A binder at this site on a bacterial globin domain-containing protein had to cover hydrophobic side chains set among charged ones. Leucines and valines lay on the target's helices beside arginines and glutamates, with an acidic loop nearby, so burying nonpolar surface risked stranding a charge. All structures and binding outcomes here were computed from modelled interfaces, not measured.

Target sequence: MSPDQVHLIRKSFAELSRLEHVAALVFYRRLFELDPKLRSLFTADIEEQSRKLIDMLGVLISMLERPVGLELELRAMGARHAGYGVKDEHYATVGQALLDMLASALGEDFTPEVRAAWTELYGAVESTMKAGALESDSDVLHDHRADK

The starting design was an 86-residue helical minibinder: SRKRIKRDWKVSVDYLLFHVEEALRQKDKNSPKYKKKYEKALKKMKFEYDKYKKYFSADDEVEILKKLTKDEKAKKLYIEILKKVQ

Its first helix supplied most of the contacts, and its second added lysines that paired with the target's Glu47. Each step began from the best design so far and was compared with it.

## Step 1: I64E+K75I

I64E+K75I was predicted to bind better and became the best design so far. The binder's positions 64 and 75, in the third and fourth helices, made no lasting contact with the target before or after. The interface contacts did not explain the gain, and neither mutation could be credited alone.

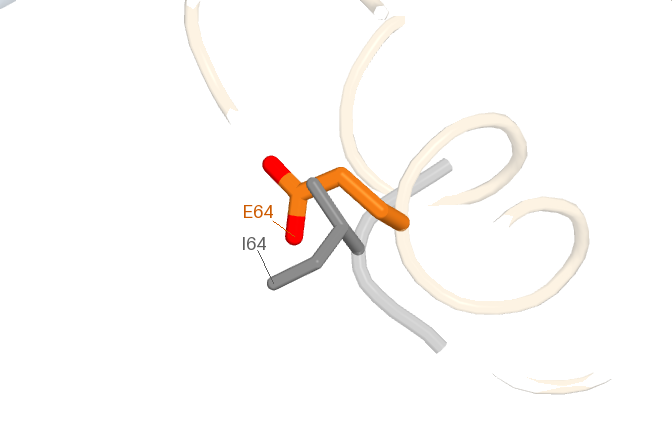
I64E, with no target residue near enough to draw; close-ups show the old side chain in gray, the new in orange and target residues in blue. Throughout, dashed lines are the polar contacts of just the one model drawn; the text follows the consensus of the predictions, so the two can differ.

## Step 2: R7M

With R7M, predicted affinity fell sharply. Arg7, in the binder's first helix, had formed salt bridges with the target's Glu15 and Asp109, despite the nearby positive Arg18. It also lay against the target's Ala105 and Leu106 and hydrogen-bonded to their backbone. The variant could not be placed reliably, probably because methionine offered length without charge or hydrogen-bond donors.

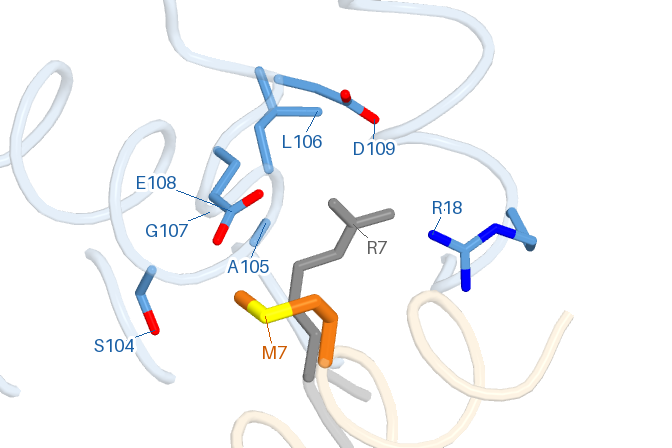
R7M beside the target's Arg18 and the stretch from Ser104 to Asp109.

## Step 3: R4Q

R4Q made a much poorer predicted binder. Arg4, near the start of the binder's first helix, had paired with the target's Glu15 while resting against Arg18. Glutamine removed the like-charge pairing with Arg18, yet no dependable complex emerged. The salt bridge and long side chain apparently outweighed any repulsion.

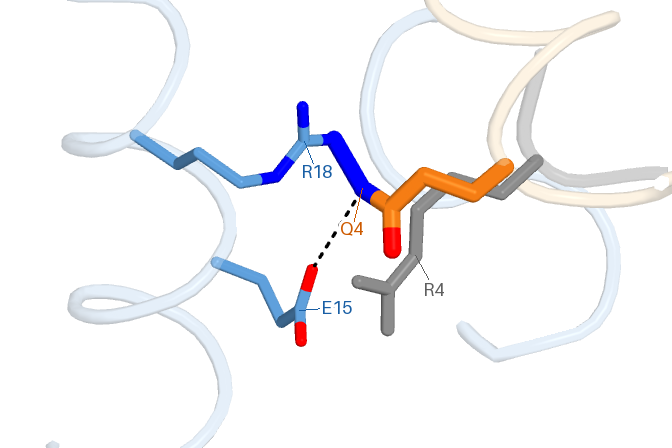
R4Q with the target's Glu15 and Arg18.

## Step 4: E21V

E21V ranked far lower. Glu21, further along the binder's first helix, had leaned on the target's Arg29 and formed a salt bridge with it. With valine, the binding arrangement became uncertain. A short, beta-branched side chain offers arginine no polar partner and is less comfortable in a helix; either drawback could have mattered.

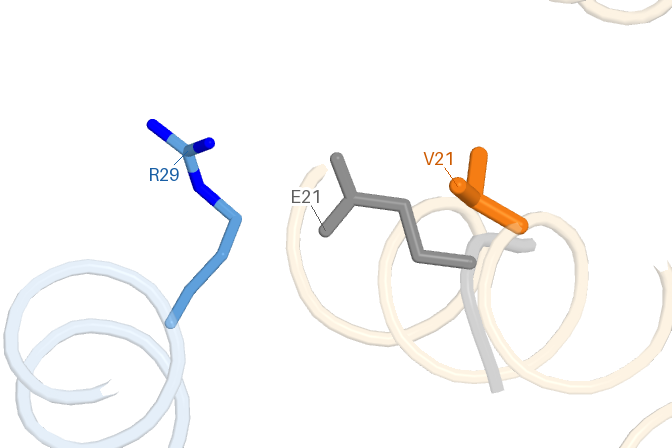
E21V, laid onto the earlier design's pose, with the target's Arg29.

## Step 5: L17W+L68W

The pair L17W+L68W was predicted to bind far worse. The binder's Leu17 had sat against the target's Arg29, while Leu68, in the third helix, only grazed Arg29 and Glu33. The model found no convincing placement for the variant. Two bulky indole rings may have crowded this area, though their separate effects were unknown.

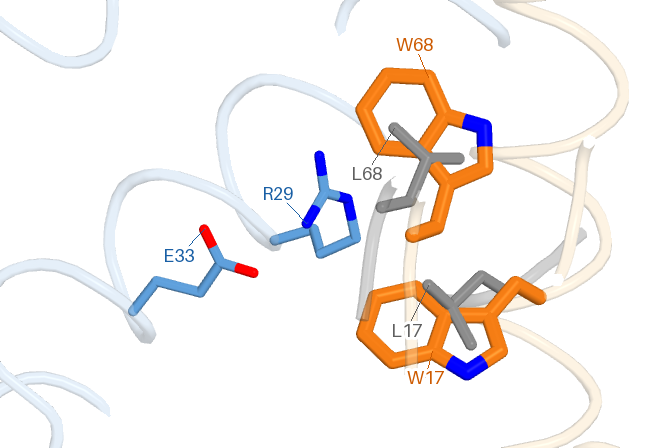
L17W+L68W near the target's Arg29 and Glu33.

## Step 6: R7F

Predicted affinity dropped steeply with R7F, and the complex was no longer modelled with confidence. Phenylalanine could in principle cover the target's Ala105 and Leu106, but could neither donate hydrogen bonds to their backbone nor pair with Glu15 and Asp109. As with methionine, hydrophobic bulk seemed a poor substitute for the binder's Arg7.

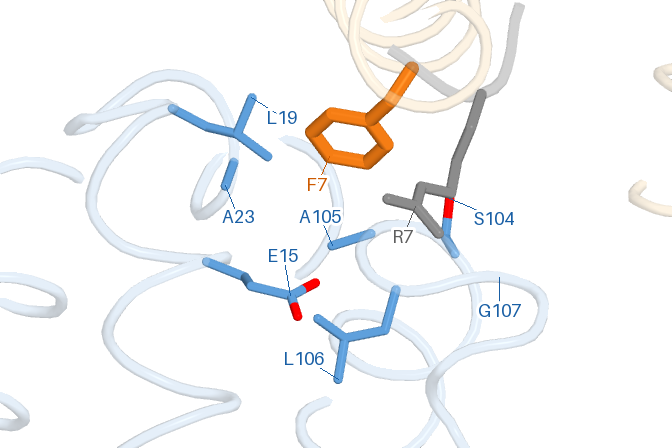
R7F among the target's Glu15, Leu19, Ala105 and Leu106.

## Step 7: R7F+E22D

R7F+E22D ranked far lower and gave no trustworthy binding geometry. Besides removing Arg7, it shortened the binder's Glu22, the first-helix partner of the target's Arg39. Aspartate kept the charge with less reach, but R7F had caused a similar fall alone, so the effect of E22D could not be read.

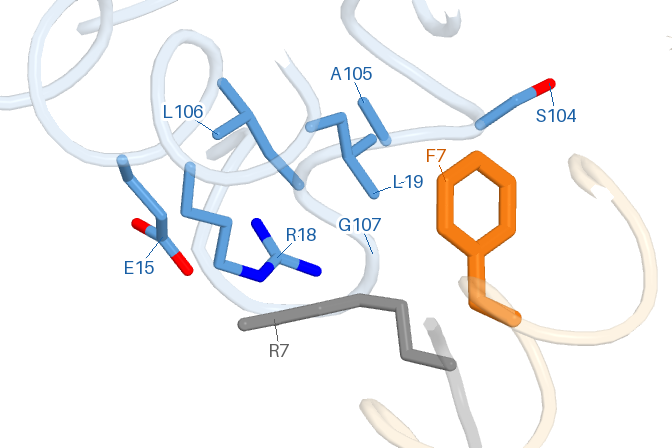
R7F from this pair, with the target's Glu15, Arg18, Ala105 and Leu106.

## Step 8: R25K

R25K was predicted to bind worse. Arg25, late in the binder's first helix, had rested against the target's Arg39 despite their shared charge. Lysine stayed near Arg39 but lost the close fit, which suggested repulsion without compensating packing. A new contact between the binder's Phe18 and the target's Phe32 did not make up the difference.

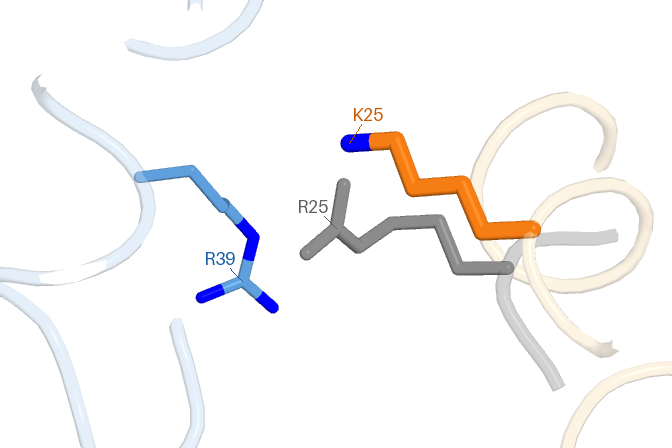
R25K next to the target's Arg39.

## Step 9: R7W+F18I

R7W+F18I produced a far poorer predicted binder, with no well-defined placement. Tryptophan could not replace the salt bridges of the binder's Arg7, and isoleucine shrank Phe18, which had nestled against the target's Leu25, Arg29 and Ile46. Given the earlier results at position 7, R7W might have sufficed for the loss, leaving the cost of F18I unknown.

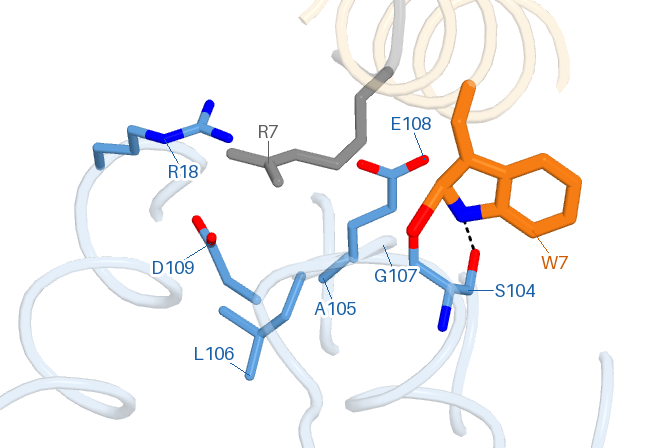
R7W with the target's Arg18 and residues Ser104 through Asp109.

## Step 10: R25A

R25A left predicted affinity about the same and was not kept. Alanine still touched the target's Arg39, without bringing a positive charge alongside it. Together with the lysine result, this suggested that the binder's position 25 could tolerate being small and neutral, whereas a positive side chain needed close packing to offset its charge.

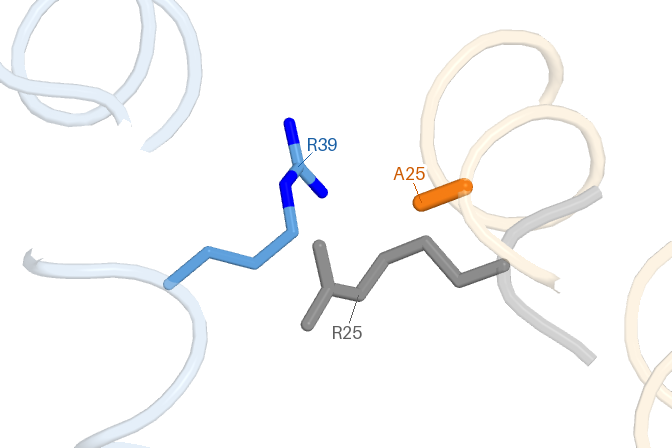
R25A facing the target's Arg39.

## Step 11: E21I

E21I ranked far lower, and its position on the target could not be settled. Like valine, isoleucine removed the binder's salt bridge to the target's Arg29 and put a nonpolar, beta-branched residue in the helix. The extra carbon brought no apparent recovery, so valine's small size was unlikely to have been the whole problem.

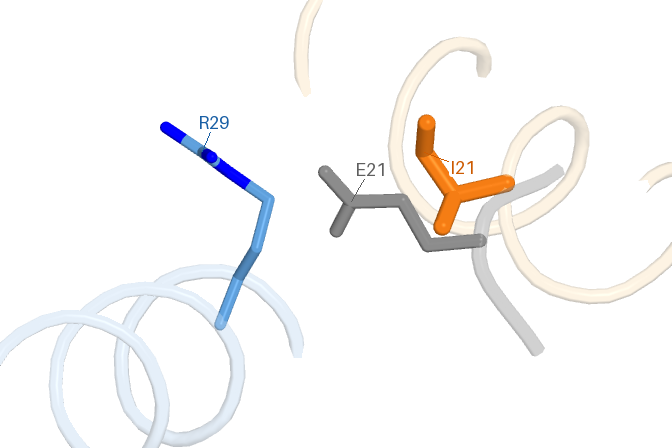
E21I, overlaid on the earlier design's pose, beside the target's Arg29.

## Step 12: E21Q

Predicted affinity rose greatly with E21Q, which joined I64E+K75I in the best design so far. Glutamine gave up the salt bridge and only brushed the target's Arg29. Elsewhere, the binder's Asp14 gained a hydrogen bond to the target's Ser104, and its Phe18 reached Phe32. The binder's Asp8 slipped off the target's Leu19, and its Lys37 came near the positive Arg39.

The charge at position 21 was evidently dispensable. Glutamine, unlike valine and isoleucine, stayed polar and suited a helix, and may have let the binder settle more favorably. The Phe32 contact was unlikely to explain everything, since it had also appeared with R25K.

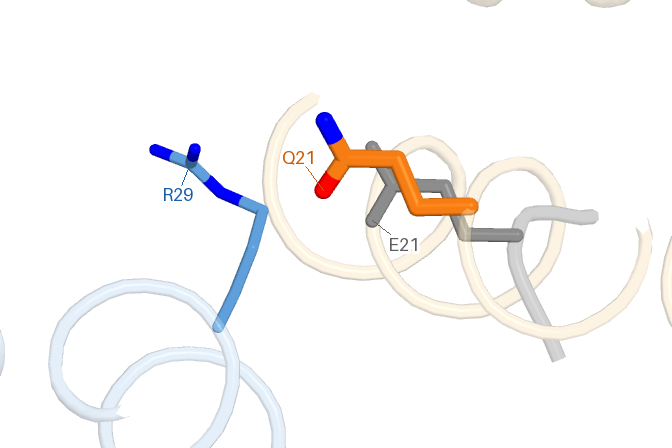
E21Q with the target's Arg29.

## Step 13: S12A+D59N

S12A+D59N ranked about level with the best design so far and was set aside. Neither the binder's position 12, in the first helix, nor position 59, in the third, engaged the target consistently in either form. Little change was unsurprising for such mild substitutions outside the contacts.

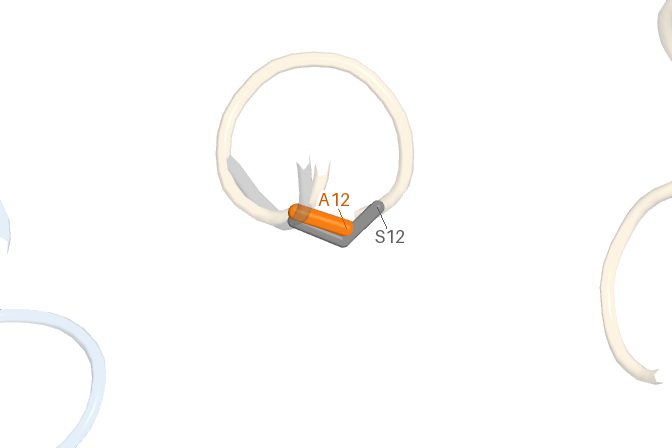
S12A, with no target residue close enough to be drawn.

## Step 14: V11N

V11N was predicted to bind far worse. Val11, in the binder's first helix, had made a hydrophobic contact with the target's Leu19, and with asparagine the model reached no firm arrangement. Burying an amide against leucine would likely cost its hydrogen bonds to water with little in return.

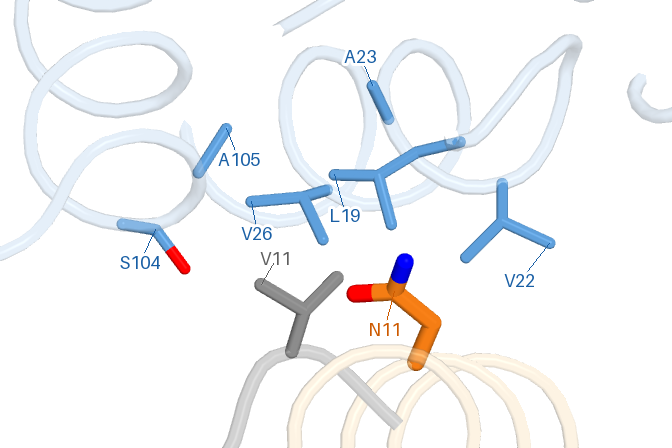
V11N, laid onto the earlier design's pose, near the target's Leu19, Val22 and Val26.

## Step 15: K37I+L68Y

With K37I+L68Y, predicted affinity held roughly steady, and the pair was not retained. Isoleucine removed a positive charge in the binder's second helix from near the target's Arg39 and made no regular contact itself. Tyr68 skimmed the target's Arg29 and Glu33 as leucine had, while the binder's Gln21 settled against Arg29. Both sites seemed peripheral, although opposing effects could have cancelled.

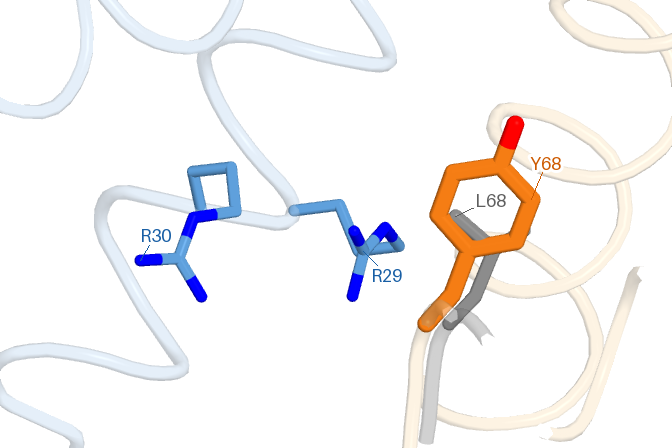
L68Y near the target's Arg29 and Arg30.

## Step 16: V11H

V11H sent predicted affinity down sharply and left the binding mode unresolved. Histidine put a larger, polar ring where the binder's Val11 had met the target's Leu19. Taken with asparagine, it pointed to a need for a nonpolar side chain here, possibly a compact one.

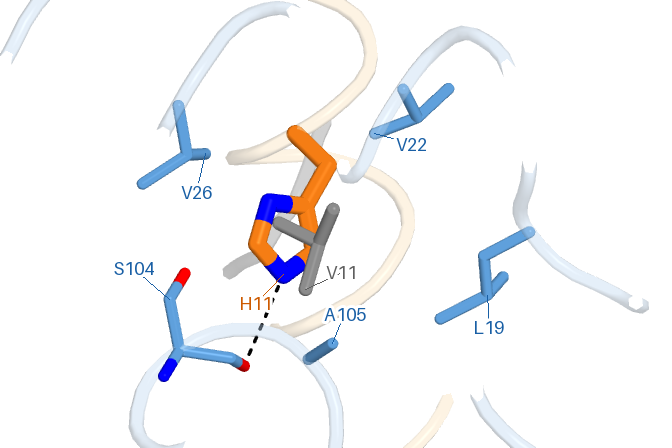
V11H among the target's Leu19, Val22, Val26, Ser104 and Ala105.

## Step 17: R4E+L68V

R4E+L68V ranked far lower. The binder's Glu4 lost the salt bridge to the target's Glu15 and hardly reached Arg18, while Val68 lost leucine's faint contacts. The binder's Arg7 also gave up its hydrogen bond to Leu106, Lys44 parted from the target's Glu47, and Lys37 moved away from Arg39. Charge reversal near Glu15 was the likelier cause, given R4Q, but was not isolated.

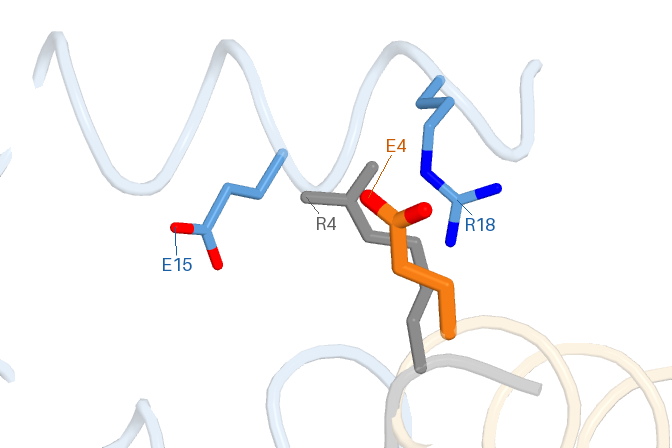
R4E with the target's Glu15 and Arg18.

## Step 18: D14M+R25Y

D14M+R25Y was a much poorer predicted binder. In the binder's first helix, Met14 still touched the target's Val26 but lost aspartate's salt bridge to Arg29 and hydrogen bond to Ser104. Tyr25 lay against the target's Arg39.

The binder shifted, pulling its Arg4 and Arg7 off the target's Arg18 and Ala105, respectively. New contacts, including the binder's Val11 with Val22 and its Lys37 with Asp45, did not compensate. Losing Asp14 was a plausible cause, but tyrosine's bulk could also have contributed.

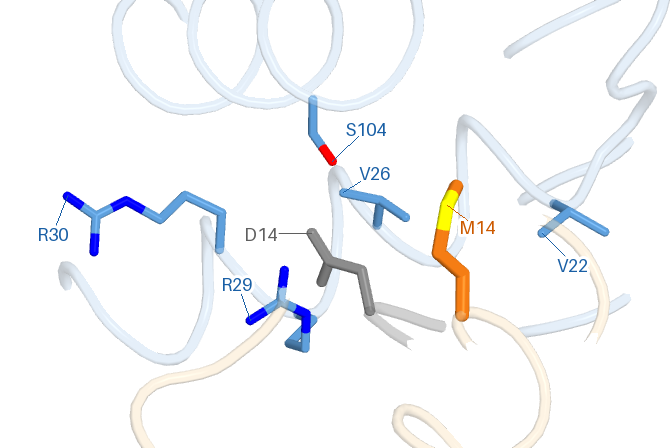
D14M with the target's Val22, Val26, Arg29, Arg30 and Ser104.

## What the predictions favored

The best design overall carried E21Q+I64E+K75I. It ranked far higher than the start, with a confidently modelled interface.

Final sequence: SRKRIKRDWKVSVDYLLFHVQEALRQKDKNSPKYKKKYEKALKKMKFEYDKYKKYFSADDEVEELKKLTKDEKAIKLYIEILKKVQ

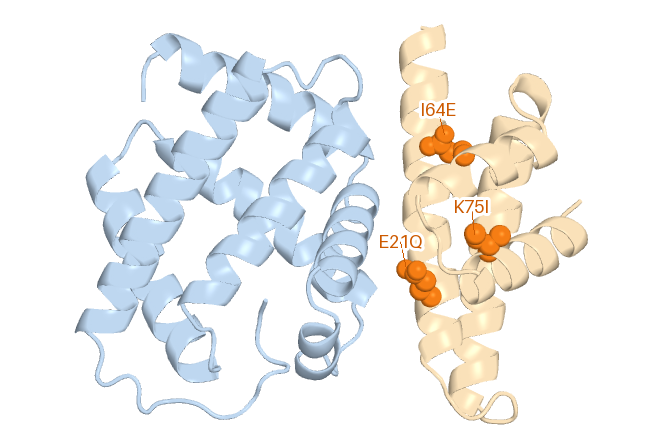
The final complex, with the target in pale blue, the binder in pale orange and the side chains that differ from the start as orange spheres.

The predictions favored arginines at binder positions 4 and 7, pairing with the target's Glu15, with Arg7 also reaching Asp109 and the backbone of Ala105 and Leu106. They favored nonpolar Val11 against the target's Leu19, and neutral, polar glutamine at position 21 near Arg29.

The binder's Tyr15, Leu17 and Phe18 covered the patch around the target's Val22, Leu25, Arg29 and Phe32. Its Asp8, Asp14 and Glu22 paired with the target's Arg18, Arg29 and Arg39, respectively, and its Lys40 and Lys44 with Glu47. None of these binder residues was tested alone, so their individual weight remained uncertain.

The changes to avoid, by these predictions, were removing either arginine at positions 4 and 7, placing polar residues at 11, putting beta-branched hydrophobic residues at 21, and using lysine at 25, where alanine was tolerated.